The target is an HTH hxlR-type domain-containing protein from Pseudomonadota.

Target sequence: MTLNAKNDKYGCPVCEKIAREEGLMNDVDDTPYCPVEKTLSLIGGKYKALILWRLMEGPMRFSQLARIVTGATPRTLTRQLRELEDDHLVHRHVYAEVPVRVEYSLTPQGESIYPILASMYRWGSGYLKAHGKKVGCAMKPPAGMETEEEDEAAAA

Starting minibinder sequence: MSELDRLIERVGLEVLDEALRIRGYSEEERERARAFFRARFPEFRRYVLSELERRGRVDEEAIREIFMDVFMTAKDPYFDELIRRYA

Structure prediction before any mutation:
């Protein structure tokens, strides 16, 4: 599929310019979304993939997530979690008590991202090894992968 | 008030204030929230002591994590209700 040609209503930039100048082109956005670009927009950024990956292991409190996302400020982590919740990938569960207790978990849609993240991990691991680099991240290796290189937990 | 109680109170006020600043609450609203925290300190203290025992830690960082779990996760309507009810 030739996206650039299809996105130009008249099949060429010059023709499209002329049509716009003559008022023949509507402001209708029927541009198809690329599924890959959409997926990247949902899980991309500095911390979302890591958050989703760690929540595969079960519900977590904010402080637990903050420990694995050591470079994020509380403001950034709060925003990332809110965006994941707004995108229906993460569920925020509130336990009614004083003080209230909150845990974050994956929605079914959030859980369905696992194969994508696992493939990214496998590909990235291979890339790092091929370039003489060690695998070192807070993500647990996907099921069936070789033993990850151990790092001391909670080390500065 | 014990040294541990003073530490719990100080850290709780710090985290509460930070959580409210992140959300854009005014100084007046933050003052009311702090007053609420102090008025309900026995409840917060009991909760924190229980969590410290459960986590097997008794240090400032543990206290801070406990309060982050409470205040950083709350949504604005929760804080709005607490502030309104105390005023």
């Amino acid at each position: 599929m030739t996206l650039n040609a299809k996105n130009d209503k008249y099949g060429c930039p010059v023709c499209e310019k002329i049509a716009r100048e003559e008022g023949l082109m509507n402001d209708v956005d029927d541009t198809p979304y690329c599924p890959v670009e959409k997926t990247l927009s949902l899980i991309g950024g500095k911390y979302k993939a890591l958050i989703l990956w760690r929540l595969m292991e079960g519900p977590m409190r904010f402080s637990q997530l903050a420990r694995i996302v050591t470079g994020a400020t509380p403001r950034t982590l709060t925003r990332q979690l809110r965006e994941l919740e707004d995108d229906h990938l993460v569920h925020r569960h509130v336990y009614a008590e004083v003080p209230v207790r909150v845990e974050y978990s994956l929605t079914p849609q959030g859980e369905s991202i696992y194969p994508i993240l696992a493939s990214m991990y496998r590909w990235g691991s291979g890339y790092l090894k091929a370039h003489g680099k060690k695998v070192g991240c807070a993500m647990k290796p996907p099921a069936g992968m070789e033993t990850e290189e151990e790092d001391e937990a909670a080390a500065a | 008030m014990s040294e541990l109680d003073r530490l719990i109170e100080r850290v709780g006020l710090e985290v509460l204030d930070e959580a409210l600043r992140i959300r854009g609450y005014s100084e007046e609203e933050r003052e009311r929230a702090r007053a609420f925290f102090r008025a309900r300190f026995p409840e917060f203290r009991r909760y924190v002591l229980s969590e410290l025992e459960r986590r097997g830690r008794v240090d400032e960082e543990a206290i801070r994590e406990i309060f982050m779990d409470v205040f950083m996760t709350a949504k604005d309507p929760y804080f709005d209700e607490l502030i309104r009810r105390y005023a």

All structures and changes in binding described here were computed, not measured.

The first trial made the replacement R55E, reversing a charge in the binder's second helix. The starting design could not be placed reliably on the target, so Arg55 had no known partners. After R55E, the predicted affinity for the target was about the same. The placement remained uncertain, and arginine was kept.

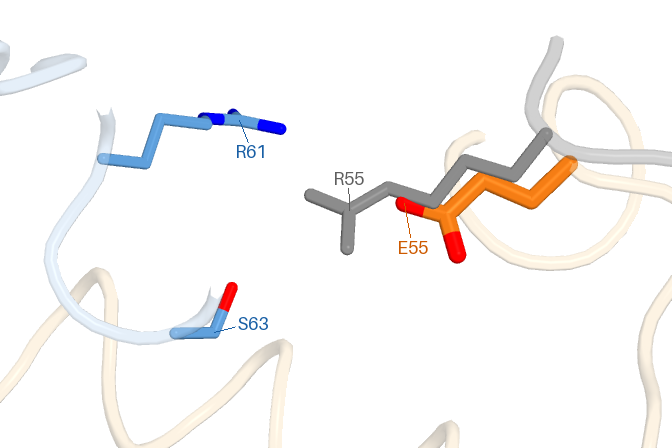
R55E near target Arg61 and Ser63, with the old side chain gray, the new one orange and target residues blue, as in all close-ups. The close-ups each come from a single predicted structure, whose polar contacts are dashed; the text counts only contacts that most of the models share.

The second trial, I22N, exchanged a hydrophobic residue of the first helix, also without known partners, for a polar amide. The I22N mutant was predicted to bind less avidly than the starting design. No dependable complex emerged, so the loss might reflect either a smaller nonpolar surface or asparagine's poor fit in helices.

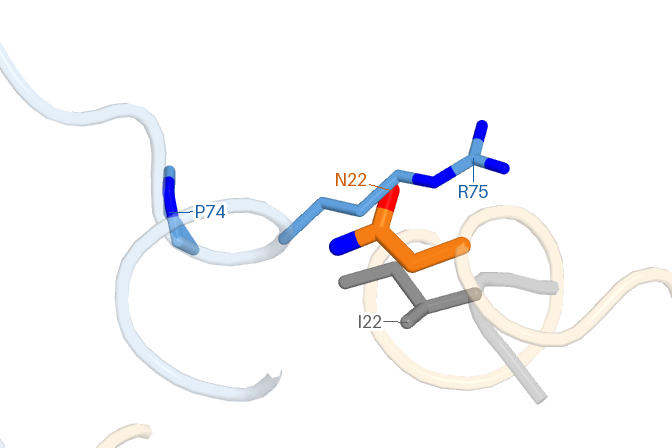
I22N with target Pro74 and Arg75.

E18R reversed a charge one turn earlier in that helix, where the contacts of Glu18 were likewise unknown. In this binder, E18R reduced predicted binding. The model was again too uncertain to supply a reason.

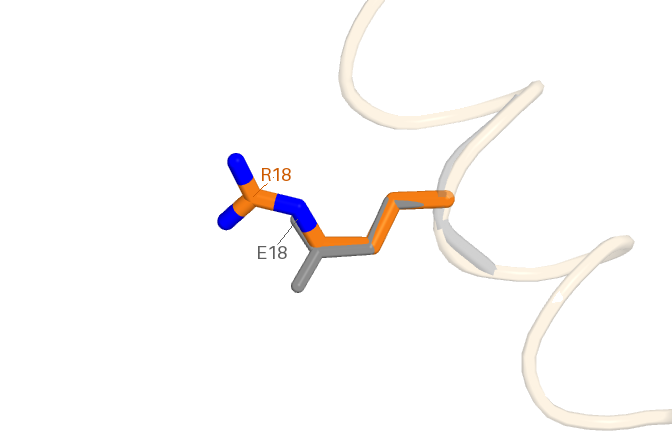
E18R, with the old binder laid onto the new pose and no target residue close enough to be drawn.

V70R put a long, charged side chain in place of a compact valine in the third helix, which had no assignable contacts. Once V70R was introduced, the design became a weaker binder in the prediction. Its position on the target stayed unresolved, though the result hinted that this site preferred a small nonpolar group.

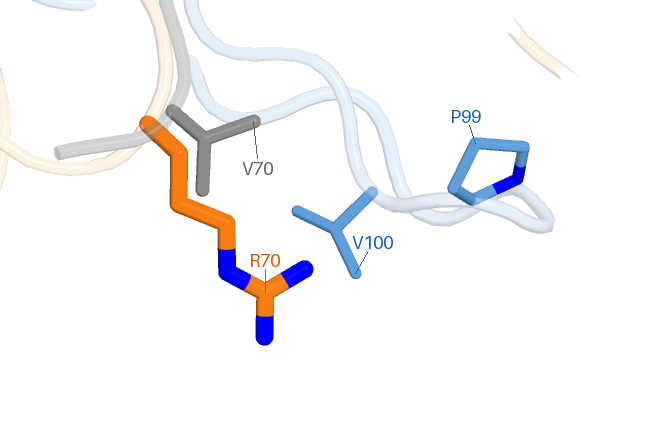
V70R with target Pro99 and Val100.

T73E lengthened and charged another third-helix residue whose partners were undetermined. For the binder carrying T73E, the modelled association was disfavored relative to the starting design. No contacts could be trusted, but glutamate may have been too large or too costly to strip of water.

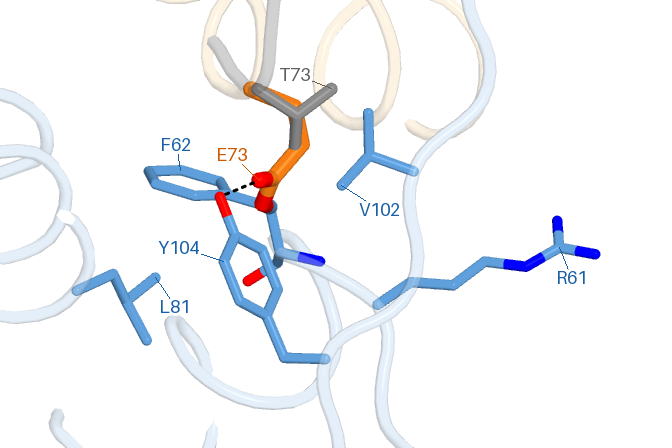
T73E with target Arg61, Phe62, Leu81, Val102 and Tyr104.

R55H returned to the binder's Arg55, still without defined contacts, and offered a shorter, largely neutral ring. When introduced into this binder, R55H had essentially no effect on predicted binding, and the complex remained ill defined. With arginine, glutamate and histidine faring alike, charge here seemed unimportant in the starting design.

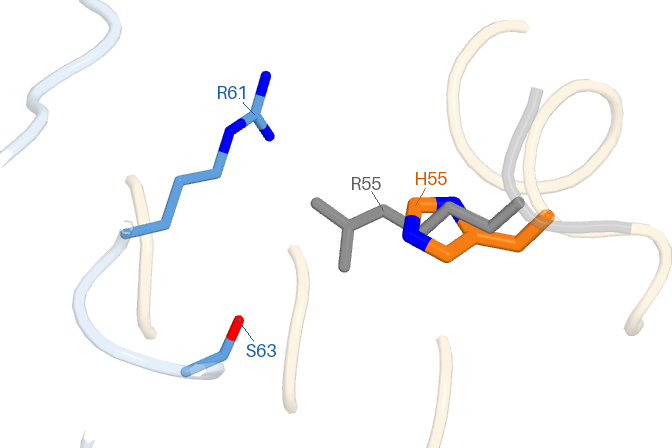
R55H with target Arg61 and Ser63.

E65L replaced a third-helix glutamate of unknown contacts with hydrophobic leucine. After E65L, the computed affinity was lower, and there was still no credible binding arrangement. Leucine suits helices well, so the missing carboxylate was a plausible cause. The starting sequence remained the best design so far.

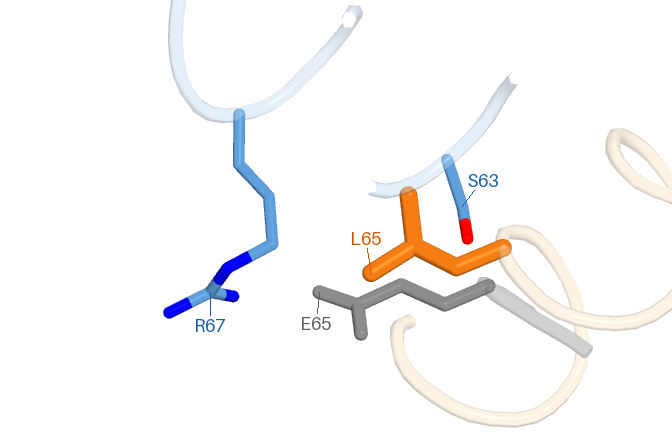
E65L with target Ser63 and Arg67.

T73S removed a methyl group from the binder's Thr73, as yet without identifiable partners, while keeping the hydroxyl. The T73S mutant was expected to bind more avidly than the best design so far, and it was carried forward. A well-defined complex now appeared. Ser73 lay against Val102 and Tyr104 on the target's strands, and its backbone formed a hydrogen bond with target Arg92. The smaller side chain probably let the helix settle closer to this surface than threonine or glutamate allowed.

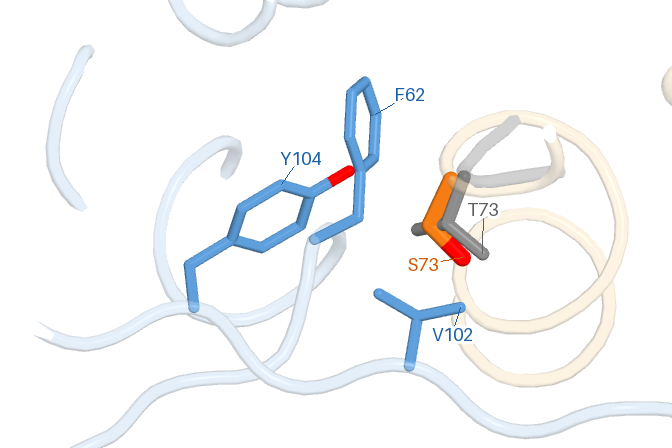
T73S with target Phe62, Val102 and Tyr104.

E65I was tried on the serine-bearing design, in which the binder's Glu65 rested against target Ser63 and formed a salt bridge with target Arg67. In this binder, E65I sharply reduced predicted binding. The complex lost its definition, and the replacement was discarded. Neither isoleucine nor leucine can pair with an arginine's charge, which suggested that both failed for want of the acid.

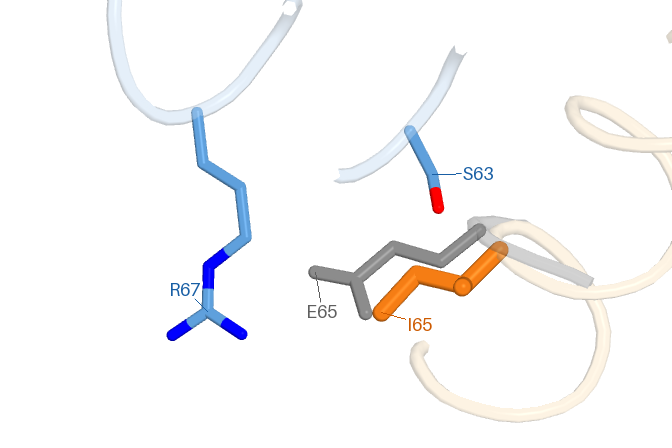
E65I with target Ser63 and Arg67.

D69E added one methylene to an acid in the third helix. The binder's Asp69 nestled against target Arg61 and Ser63, hydrogen bonding to the backbone of Phe62 and Ser63 and to the Ser63 side chain. Once D69E was introduced, the design became a much weaker binder by prediction, with no reliable placement. Because the charge was unchanged, reach was the likely problem. Backbone groups cannot readily move to meet a longer side chain, so aspartate was retained.

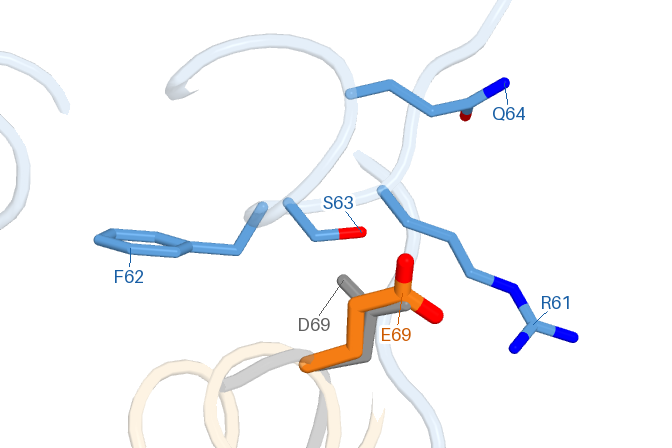
D69E laid onto the earlier design's pose, with target Arg61, Phe62, Ser63 and Gln64.

E61R reversed the charge of the binder's Glu61, a third-helix residue with no persistent contact on the target. For the binder carrying E61R, the modelled association was favored over the best design so far, and the replacement was kept alongside T73S. The new arginine sat near target Arg67, a pairing of like charges that would ordinarily repel. The contacts therefore did not explain the gain.

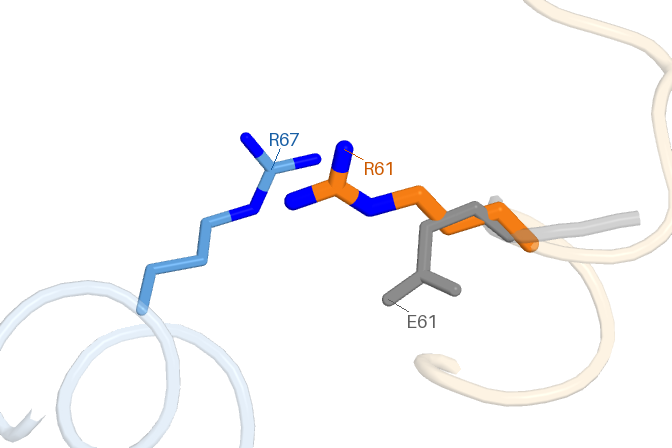
E61R in the binder, with target Arg67.

S73A removed the hydroxyl from the binder's Ser73, which touched target Val102 and Tyr104 and bonded through its backbone to Arg92. When introduced into this binder, S73A severely impaired predicted binding, and the model no longer settled on a trustworthy complex. Small size alone was evidently insufficient. Taken with threonine and glutamate, the result suggested a need for a hydroxyl with minimal bulk. The contacts left the hydroxyl's role unclear, since alanine could have made the same backbone bond.

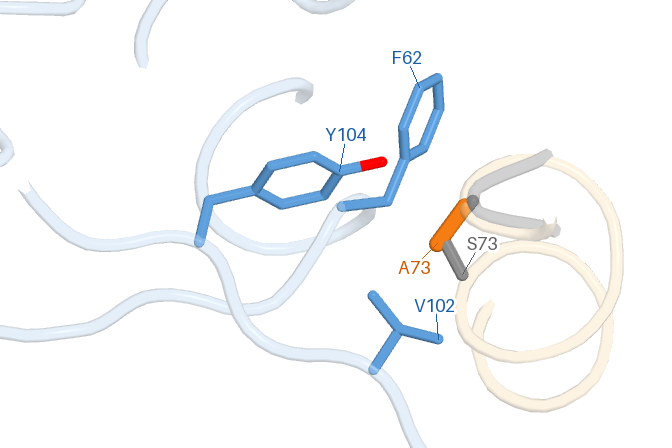
S73A with target Phe62, Val102 and Tyr104.

E18M substituted a flexible, nonpolar chain for the binder's Glu18, which now leaned on target Pro74. After E18M, the predicted affinity was far lower, and the binder could not be positioned with confidence. Methionine should be able to pack against proline, so that contact alone did not account for the loss. As arginine had also fared worse, the negative charge may have mattered.

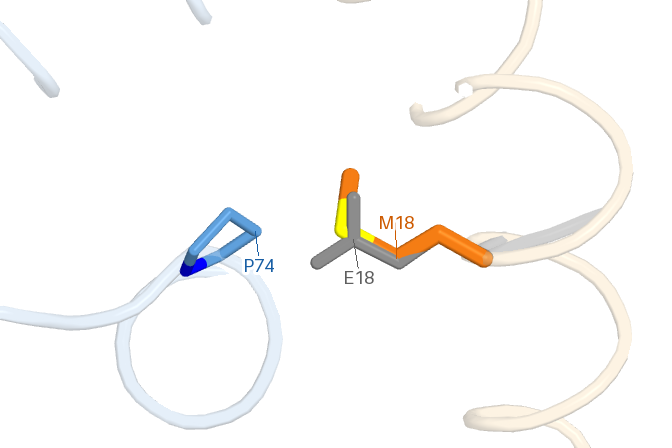
E18M laid onto the earlier design's pose, with target Pro74.

V70E introduced an acid where the binder's Val70 met Pro99 in a target loop. The V70E mutant was predicted to bind far less avidly than the best design so far. Yet Glu70 still touched Pro99, and it added both packing against target Val100 and a hydrogen bond to that residue's backbone. These gains probably did not repay the cost of drawing a charge out of water beside nonpolar residues. The earlier loss with arginine fitted the same reading, and valine stayed.

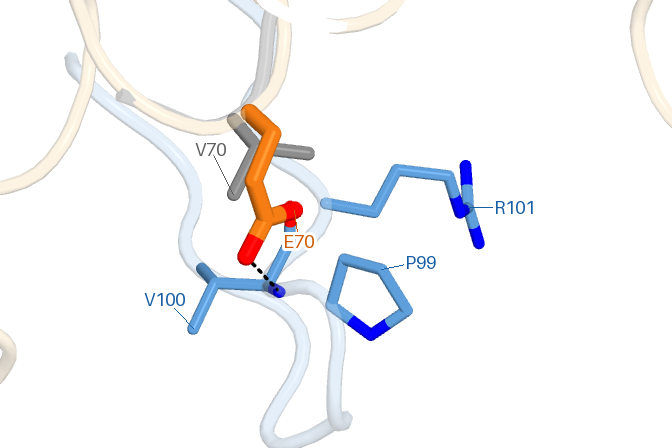
V70E with target Pro99, Val100 and Arg101.

R54W placed a large aromatic ring in the second helix, where the binder's Arg54 lay close to the similarly charged Arg61 of the target. In this binder, R54W did not appreciably alter predicted binding. Tryptophan found no lasting partner, and removing the apparent repulsion brought no clear benefit, perhaps because water already screened it. The replacement was not adopted.

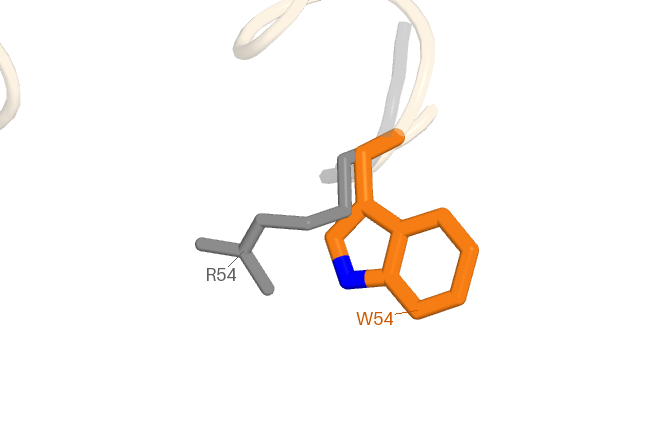
R54W, with the old binder laid onto the new pose and no target residue near enough to be drawn.

D76E lengthened an acid in the binder's fourth helix, where Asp76 made no consistent contact with the target. Once D76E was introduced, the design became a tighter binder in the prediction, and the replacement was kept. Glu76 formed a salt bridge with Arg82 on a target helix. The extra methylene, so poorly tolerated at position 69, here seemed to supply the reach that aspartate lacked.

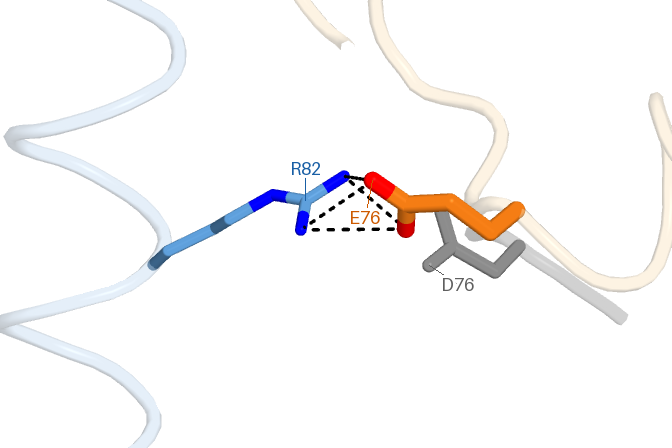
D76E with target Arg82.

The best design overall carried E61R/T73S/D76E. It was predicted to bind far better than the starting design, with a confidently modelled interface.

Final sequence: MSELDRLIERVGLEVLDEALRIRGYSEEERERARAFFRARFPEFRRYVLSELERRGRVDERAIREIFMDVFMSAKEPYFDELIRRYA

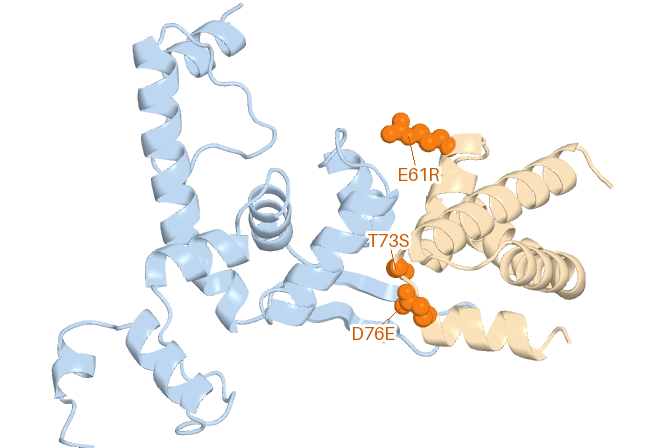
The final complex, with the target pale blue, the binder pale orange and side chains that differ from the start as orange spheres.

The predictions favored an interface centered on the binder's third helix, with closely fitted side chains. Position 73 called for serine against target Val102 and Tyr104. Position 69 needed the short aspartate, which hydrogen bonded to target Phe62 and Ser63 and, in the final model, formed a salt bridge with target Arg61. Position 70 favored a compact nonpolar residue against target Pro99. Further packing, untested by replacement, came from the binder's Phe44 and Tyr47 on Pro99, Met68 on Phe62, and Met72 on Phe62 and Pro74.

Around this core, the predictions favored glutamates at binder positions 65 and 76, facing target Arg67 and Arg82. In the first helix they favored Glu18 and Ile22, both against target Pro74. Arginine was preferred at binder position 61 for reasons the contacts did not reveal, while the replacements tried at 54 and 55 made little difference. The changes to avoid, by these predictions, were removing the acid at 18 or 65, lengthening it at 69, placing either charge at 70, putting asparagine at 22, and enlarging Ser73 or taking away its hydroxyl.